# A nanobody against an archaeal ArnR1-like winged helix-turn-helix domain

The site on this archaeal ArnR1-like protein posed a mixed chemical problem. Its helices presented phenylalanine, leucine and methionine side chains, interspersed with charged residues and flanked by loops. A binder had to cover that oily surface without stranding polar groups away from water.

Target sequence: MKVPQEKQKYRSKGRIFADILKAVQDEGKARTTHILYKSNLSHDRLSKYLINLEESGLLVRTEDGEKVLYEITDKGQRFIAEFKRMEAFADAFGLDI

Starting nanobody (VHH): EVQLVESGGGLVQPGGSLRLSCTTSTSVFDILLRGWYRQAPGKQRELVASITRNGKTGYADSMKGRFTISRDNARNTVFLEMNNLTTEDTAVYYCNAYVLDRDFSFHLYWGQGTQVTVSS

The predicted pose of the binder on its target:
């Protein structure tokens, strides 16, 4: 009988978006490969989320030669702040979101 | 526009059980935290239980393990199983949800409440 070695931890979409945005914010200008490493996502999933975030105005995508770079916007920074406030609210009940 | 609809309240004798349900009528981008609160006449609204999308639960200390929160994510529904009810559990029970809307804004929504009356 095989037993999984560890529980799979699933993040909410809010947490995933916050993790992506934080990775970009910390770098200032972030390459997709850096975001991929920091966000712990598959390439396909990250690509879809980056499109959503860019189209919704949370990130700005630029091309510098062969590099693709992302920068966080004011809306993206507000998203991180709001998620942190909700995280603190949930933590008061002993919960992670 | 998000609506939460509670059901399952009613009149029950002491020692009885009820199961409350709360369904989101409109889909949202993500539901991050859901909860049950109650308000007895003349008292402040108080937390009963909360549950995350991943199924982690938290309870107010006063619930003595008699209440269980659960969810069905496929149906956007959260439940409160209430057992060994006493007259002190008489209150209007409200569900709430902290959600991420598709415009990437966060909102807290409340249901209209469902009355639970425990009477001999």
């Amino acid at each position: 009988m095989k037993v999984p070695q560890e529980k799979q931890k699933y993040r909410s979409k809010g947490r995933i978006f916050a993790d992506i945005l934080k990775a970009v914010q910390d770098e200032g200008k972030a390459r997709t490969t850096h975001i991929l490493y920091k966000s712990n996502l598959s390439h396909d999933r990250l690509s879809k989320y980056l499109i959503n975030l860019e189209e919704s105005g949370l990130l700005v995508r630029t091309e510098d030669g062969e590099k693709v770079l992302y920068e966080i916007t004011d809306k993206g920074q507000r998203f991180i702040a709001e998620f942190k406030r909700m995280e603190a609210f949930a933590d008061a009940f002993g919960l992670d979101i | 526009e998000v609506q939460l609809v509670e059901s399952g309240g009613g009149l029950v004798q002491p020692g009885g059980s009820l199961r409350l349900s709360c369904t989101t009528s409109t889909s949202v981008f993500d539901i991050l935290l859901r909860g049950w609160y109650r308000q007895a006449p003349g008292k402040q609204r108080e937390l009963v239980a909360s549950i995350t999308r991943n199924g982690k639960t938290g309870y107010a200390d006063s619930m003595k393990g008699r209440f269980t929160i659960s969810r069905d994510n496929a149906r956007n529904t959260v439940f409160l199983e209430m057992n060994n009810l006493t007259t002190e559990d008489t209150a209007v029970y409200y569900c709430n949800a902290y959600v991420l809307d598709r415009d990437f804004s966060f909102h807290l929504y409340w249901g209209q409440g469902t009355q639970v009356t425990v009477s001999s």

Residues are numbered sequentially along each chain, not by an antibody scheme. All structures and binding outcomes here were computed, not measured. Each candidate was compared with its parent, the best design up to that point.

## CDR3 and the target's helices

The first candidate changed R to P at position 102, in CDR3, and was predicted to be neutral. Neither side chain made a lasting contact with the target, which probably explains why losing a charge and stiffening the backbone mattered so little. The parent was kept.

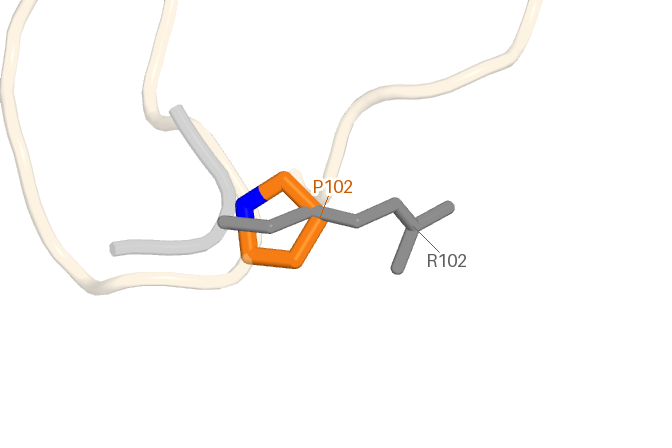
R to P at binder position 102, with no target residue near enough to draw; close-ups show old side chains in gray, new ones in orange and target residues in blue. Each close-up shows one of several predicted models, with close polar atoms joined by dashes; the text counts only contacts that most of the models share.

The second candidate combined S to A at position 50, in CDR2, with Y to R at position 98, in CDR3, and predicted affinity rose sharply. Position 50 only grazed target L95 with either residue. The tyrosine had rested on target M86, whereas the arginine reached F89 as well. Its long stem could plausibly lie along these nonpolar side chains, but the two edits were not separated. Both were carried forward.

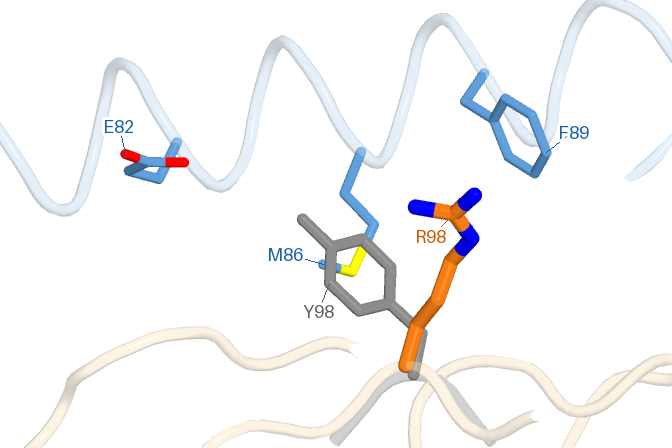
Y to R at binder position 98, with target E82, M86 and F89.

Next came F to K at position 29, R to V at position 98, L to Q at position 100 and D to Y at position 103, a set computed to be strongly unfavorable. No reliable binding arrangement emerged. In the parent, binder F29 in CDR1 had covered target K13 and F17, L100 had met target F79, and the backbone of D103 had hydrogen-bonded to target K75. Placing polar groups against aromatic rings was a likely cost, though no single edit could be blamed.

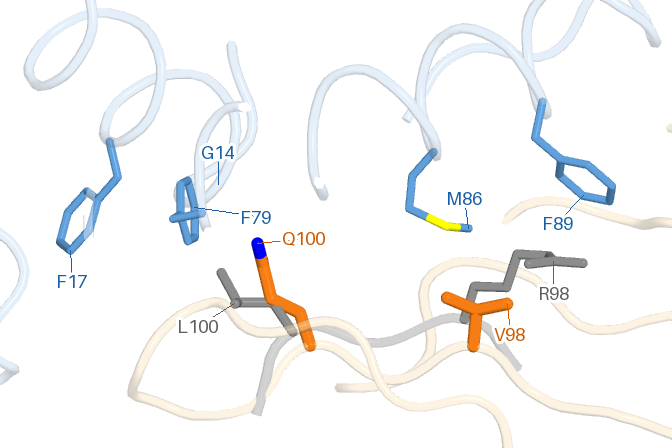
R to V at binder position 98 and L to Q at position 100, with target G14, F17, F79, M86 and F89.

## CDR1 and the surface around target K13

The fourth candidate carried F to Q at position 29, D to R at position 30, L to G at position 33 and F to Q at position 106. It was far inferior by the score, and its placement on the target was uncertain. Besides altering the residues facing target K13, it removed the leucine lying on target F89 and the ring spanning target F79, E82, F83 and M86. So much lost nonpolar surface may have left too little to seat the binder.

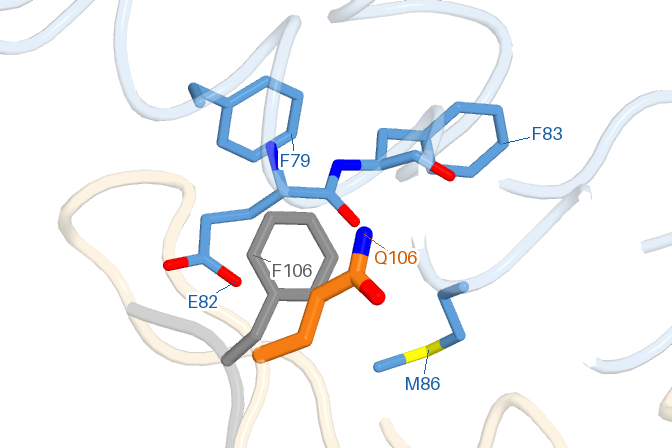
F to Q at binder position 106, with the candidate laid onto the parent's pose beside target F79, E82, F83 and M86.

A single edit, D to E at position 30, was predicted to be beneficial. The aspartate had hydrogen-bonded to the backbone of target K13. The glutamate bonded to the backbones of both K13 and G14 and lay against S12 and K13, while binder R53 gained a bond to the backbone of target Y10. The extra methylene apparently brought the carboxylate within better reach of the backbone NH groups. This candidate became the parent.

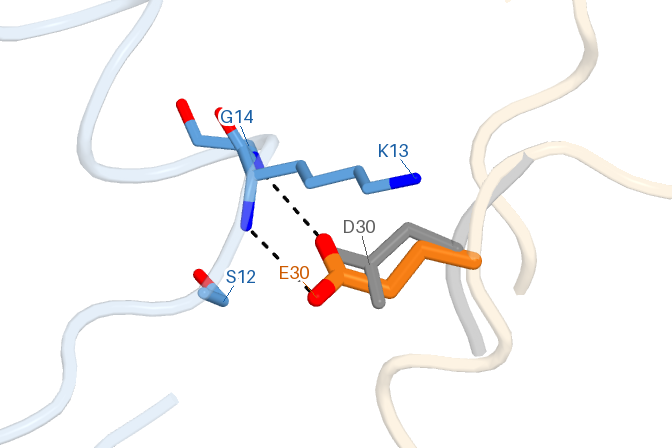
D to E at binder position 30, with target S12, K13 and G14.

With F to L at position 29, predicted affinity held steady. The leucine only brushed target K13 and F17, where the phenylalanine had made fuller contact. An aromatic ring therefore seemed dispensable here, at least when another hydrophobic residue replaced it. The edit was not adopted at this stage.

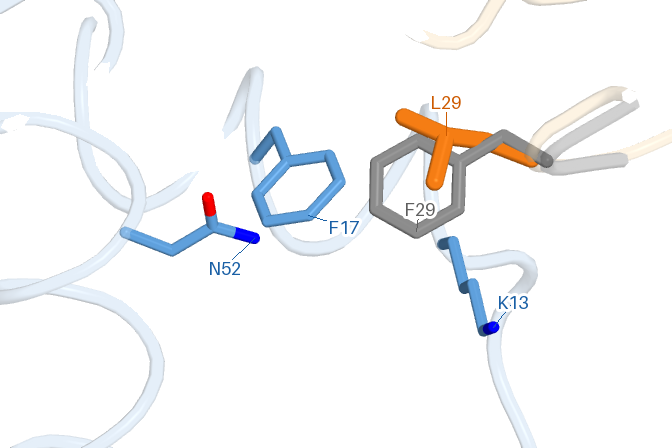
F to L at binder position 29, with target K13, F17 and N52.

## The hydrophobic face from target F79 to L95

The seventh candidate made the edits T to H at position 52, G to K at position 58, L to E at position 100 and F to L at position 106. Predicted affinity fell steeply, and the model could not place the binder with confidence. In the parent, CDR2 residues T52 and G58 had sat by target L95, while L100 and F106 had shared target F79. New charges beside these nonpolar residues would be costly to strip of water, a plausible but unisolated cause.

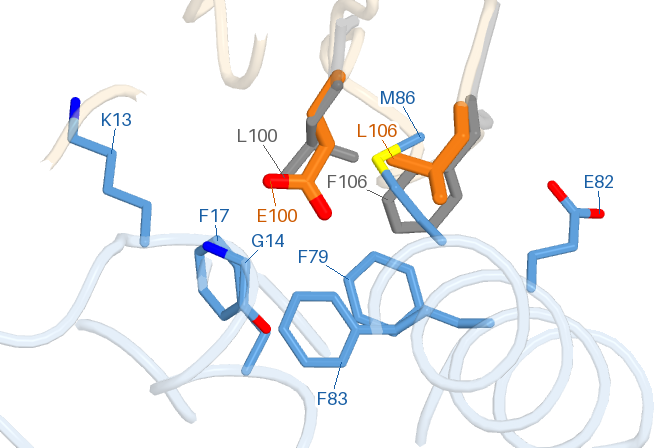
F to L at binder position 106 and L to E at position 100, laid onto the parent's pose with target K13, G14, F17, F79, E82, F83 and M86.

Made alone, R to V at position 98 was predicted to be deleterious. The valine still touched target M86 and F89, but its surroundings shifted. Binder L32 left target M86 for I97, and binder D103 lost its backbone bond to target K75. New contacts from binder L33 to target A90 and from framework Y37 to target F89 did not compensate. The short, branched side chain may have filled this space less well, and the arginine stayed.

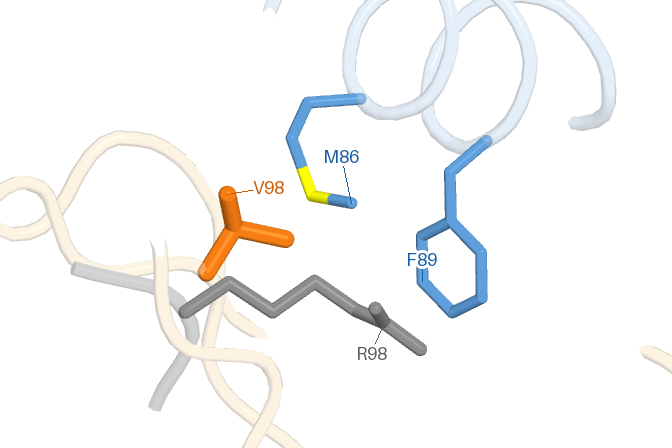
R to V at binder position 98, with target M86 and F89.

The ninth candidate changed F to L at position 104 and F to L at position 106, with no appreciable effect on predicted affinity. L104 retained target F17, N52, L53, S56 and L58 but lost F79, and L106 kept the old ring's partners. Binder L33 gained target I97, L100 gained target K13, and L32 lost target M86. Both CDR3 positions seemed to accept aliphatic bulk in place of a ring. The parent stood.

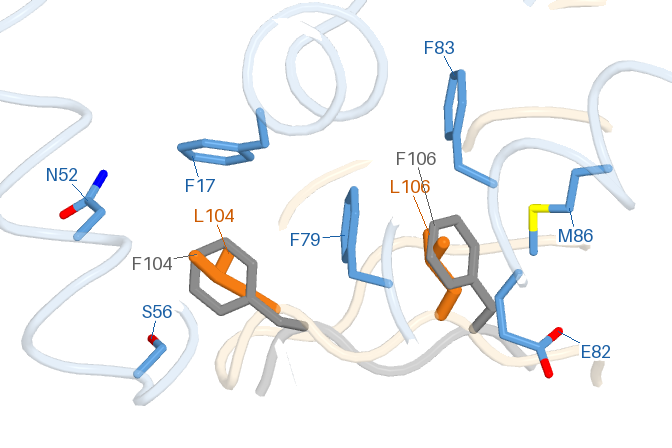
F to L at binder positions 104 and 106, with target F17, N52, S56, F79, E82, F83 and M86.

The tenth candidate joined F to L at position 29, R to S at position 53, R to F at position 98 and F to L at position 104, and was superior by the score. L29 lay on target K13 and F17, and L104 again gave up only target F79. S53 hydrogen-bonded to target Y10, which binder N54 now touched too, while the arginine's contact with target S12 disappeared. F98 rested on target M86 without reaching F89. Binder L32 and F106 left M86, and L32 and L33 picked up target F83 and I97, respectively. An aromatic ring suits methionine's polarizable sulfur, but the gain belonged to the whole set, which became the parent.

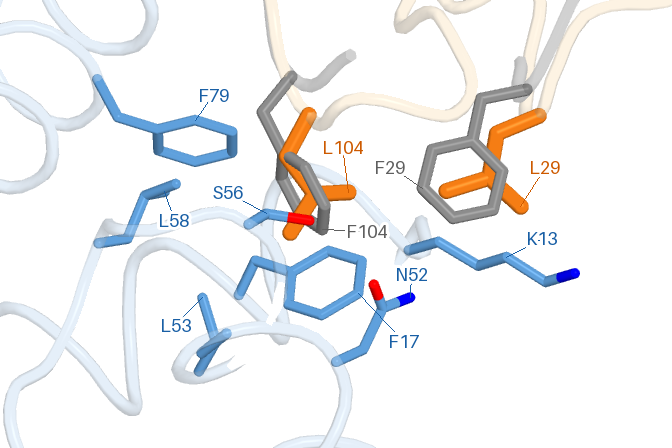
F to L at binder positions 104 and 29, with target K13, F17, N52, L53, S56, L58 and F79.

## CDR2, the target's loops and the adjoining helices

K to R at position 56, together with G to A at position 58, was predicted to be neutral. Like the lysine, the arginine only skimmed the target's loop around L95. The alanine settled against target F93 and L95, which the glycine had hardly reached, and binder L108 met target M86. The added contact brought no computed advantage, so neither edit was kept.

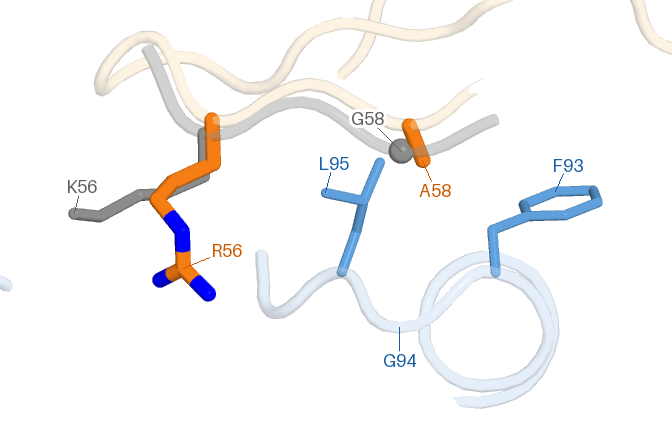
G to A at binder position 58 and K to R at position 56, with target F93, G94 and L95.

Reverting S to R at position 53 left predicted affinity essentially unchanged. In place of the serine's bond to target Y10, the arginine bonded to the backbones of target Y10 and R11 and leaned on S12. Binder N54 lost Y10, while L100 gained target K13. Either polar residue seemed to serve, suggesting that the tenth candidate's gain came from its other edits. The serine remained.

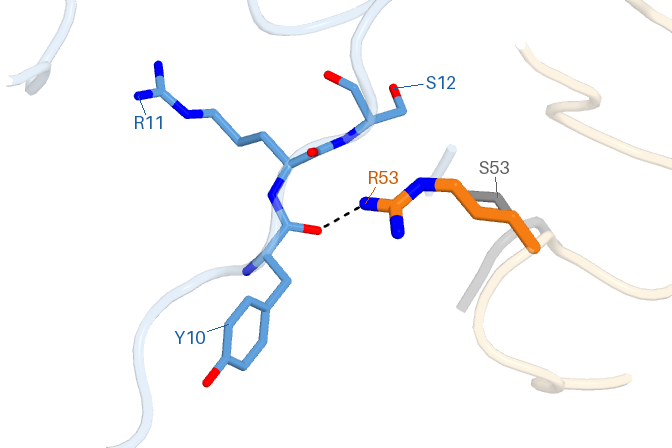
S to R at binder position 53, with target Y10, R11 and S12.

The thirteenth candidate introduced L to D at position 29, N to D at position 54, G to K at position 58 and R to D at position 102, and was computed to be highly unfavorable. D29 lost target F17 and scarcely reached K13, D54 loosened from target Y10, K58 lay against target L95, and D102 had no stable partner. The unedited binder E30 lost its contact with target S12 and K13, including the K13 backbone bond. A carboxylate at position 29 may have both forfeited hydrophobic contact and unsettled its acidic neighbor.

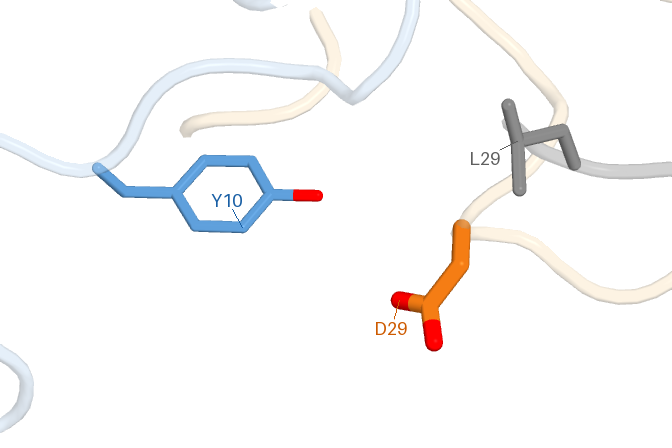
L to D at binder position 29 near target Y10, with the parent laid onto the candidate's pose.

Another candidate combined N to A at position 54, L to Q at position 100, L to F at position 104 and F to H at position 106. Its predicted affinity fell markedly. A54 still touched target Y10, but binder S53 lost its bond there. Q100 kept target F79 and lost F17, F104 traded target N52 and L53 for F79, and H106 traded target F83 for M86 while hydrogen-bonding to E82. Since phenylalanine had served at position 104 before, the polar residues at 100 and 106 were likelier causes, despite the new bond.

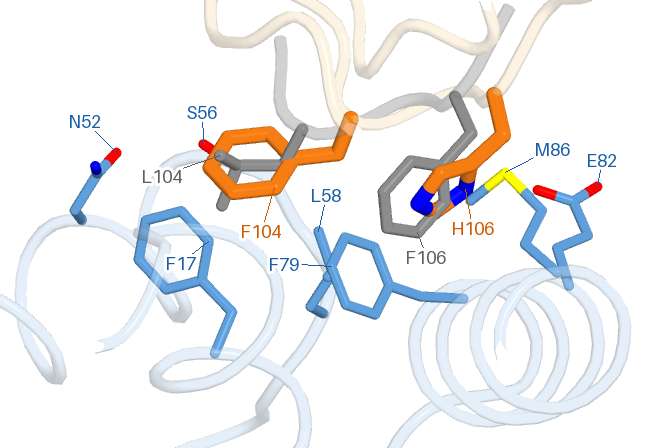
L to F at binder position 104 and F to H at position 106, with target F17, N52, S56, L58, F79, E82 and M86.

The set of L to F at position 32, S to P at position 53, K to N at position 56 and F to L at position 98 was predicted to be severely deleterious. F32 met target G14 and I97 instead of F83, and binder L33 lost I97. Proline could not donate the serine's hydrogen bond, and both it and binder N54 lacked contact with target Y10. N56 stayed peripheral, and L98 still touched target M86. Disturbed CDR1 packing and release of Y10 were both possible causes.

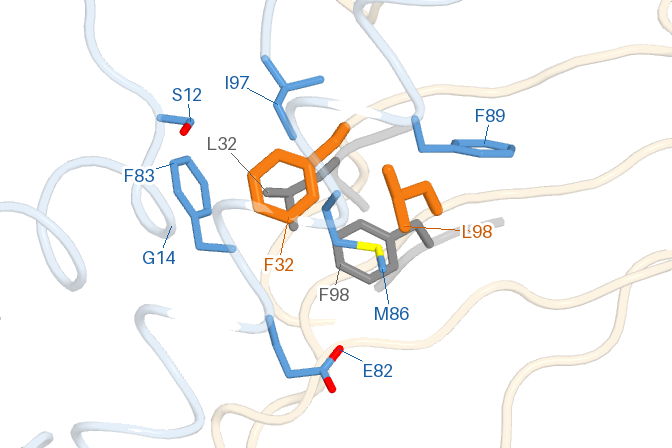
L to F at binder position 32 and F to L at position 98, with target S12, G14, E82, F83, M86, F89 and I97.

G to I at position 58 was computed to be unfavorable. The isoleucine pressed against target F93 and L95, where the glycine had made only glancing contact, so the contacts did not explain the loss. Because alanine had been tolerated, crowding by the larger, branched side chain was one possibility.

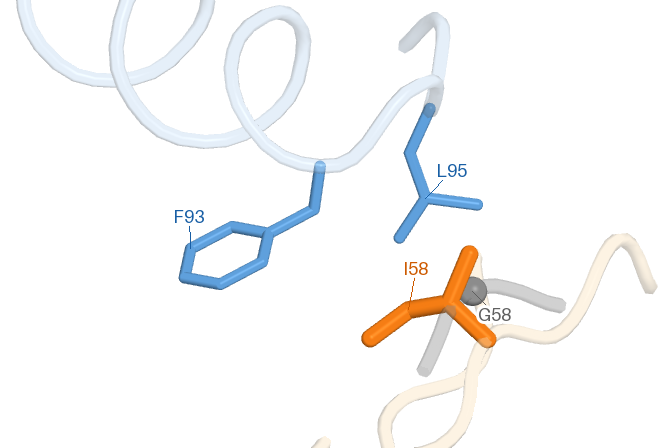
G to I at binder position 58, with target F93 and L95.

## The whole interface

The best design was the tenth candidate, far superior to the start by the score and with a confidently modelled interface. It differed from the start by L29, E30, A50, S53, F98 and L104.

Final sequence: EVQLVESGGGLVQPGGSLRLSCTTSTSVLEILLRGWYRQAPGKQRELVAAITSNGKTGYADSMKGRFTISRDNARNTVFLEMNNLTTEDTAVYYCNAFVLDRDLSFHLYWGQGTQVTVSS

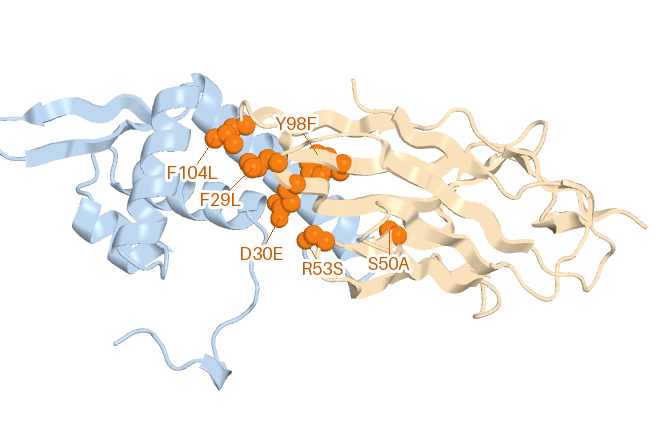
The final complex, with the target in pale blue, the binder in pale orange and side chains that differ from the start as orange spheres.

The predictions favored a broad hydrophobic surface with polar bonds at its edge. Binder positions 29, 100, 104 and 106 covered the helical surface around target F17 and F79. Leucine or phenylalanine served at 29, 104 and 106, and only leucine was supported at 100. Against target M86, position 98 did best in designs with phenylalanine or arginine. Binder L32, L33, Y37, L47 and T52 extended the cover across target F83, F89, F93, L95 and I97.

At the edge, the predictions preferred glutamate to aspartate at binder position 30, facing the backbone of target K13 and G14, and accepted serine or arginine at 53, facing target Y10. They argued against valine at 98 and isoleucine at 58, where glycine or alanine sufficed. They also disfavored polar or charged replacements at 29, 100 and 106, although those were only tried alongside other edits.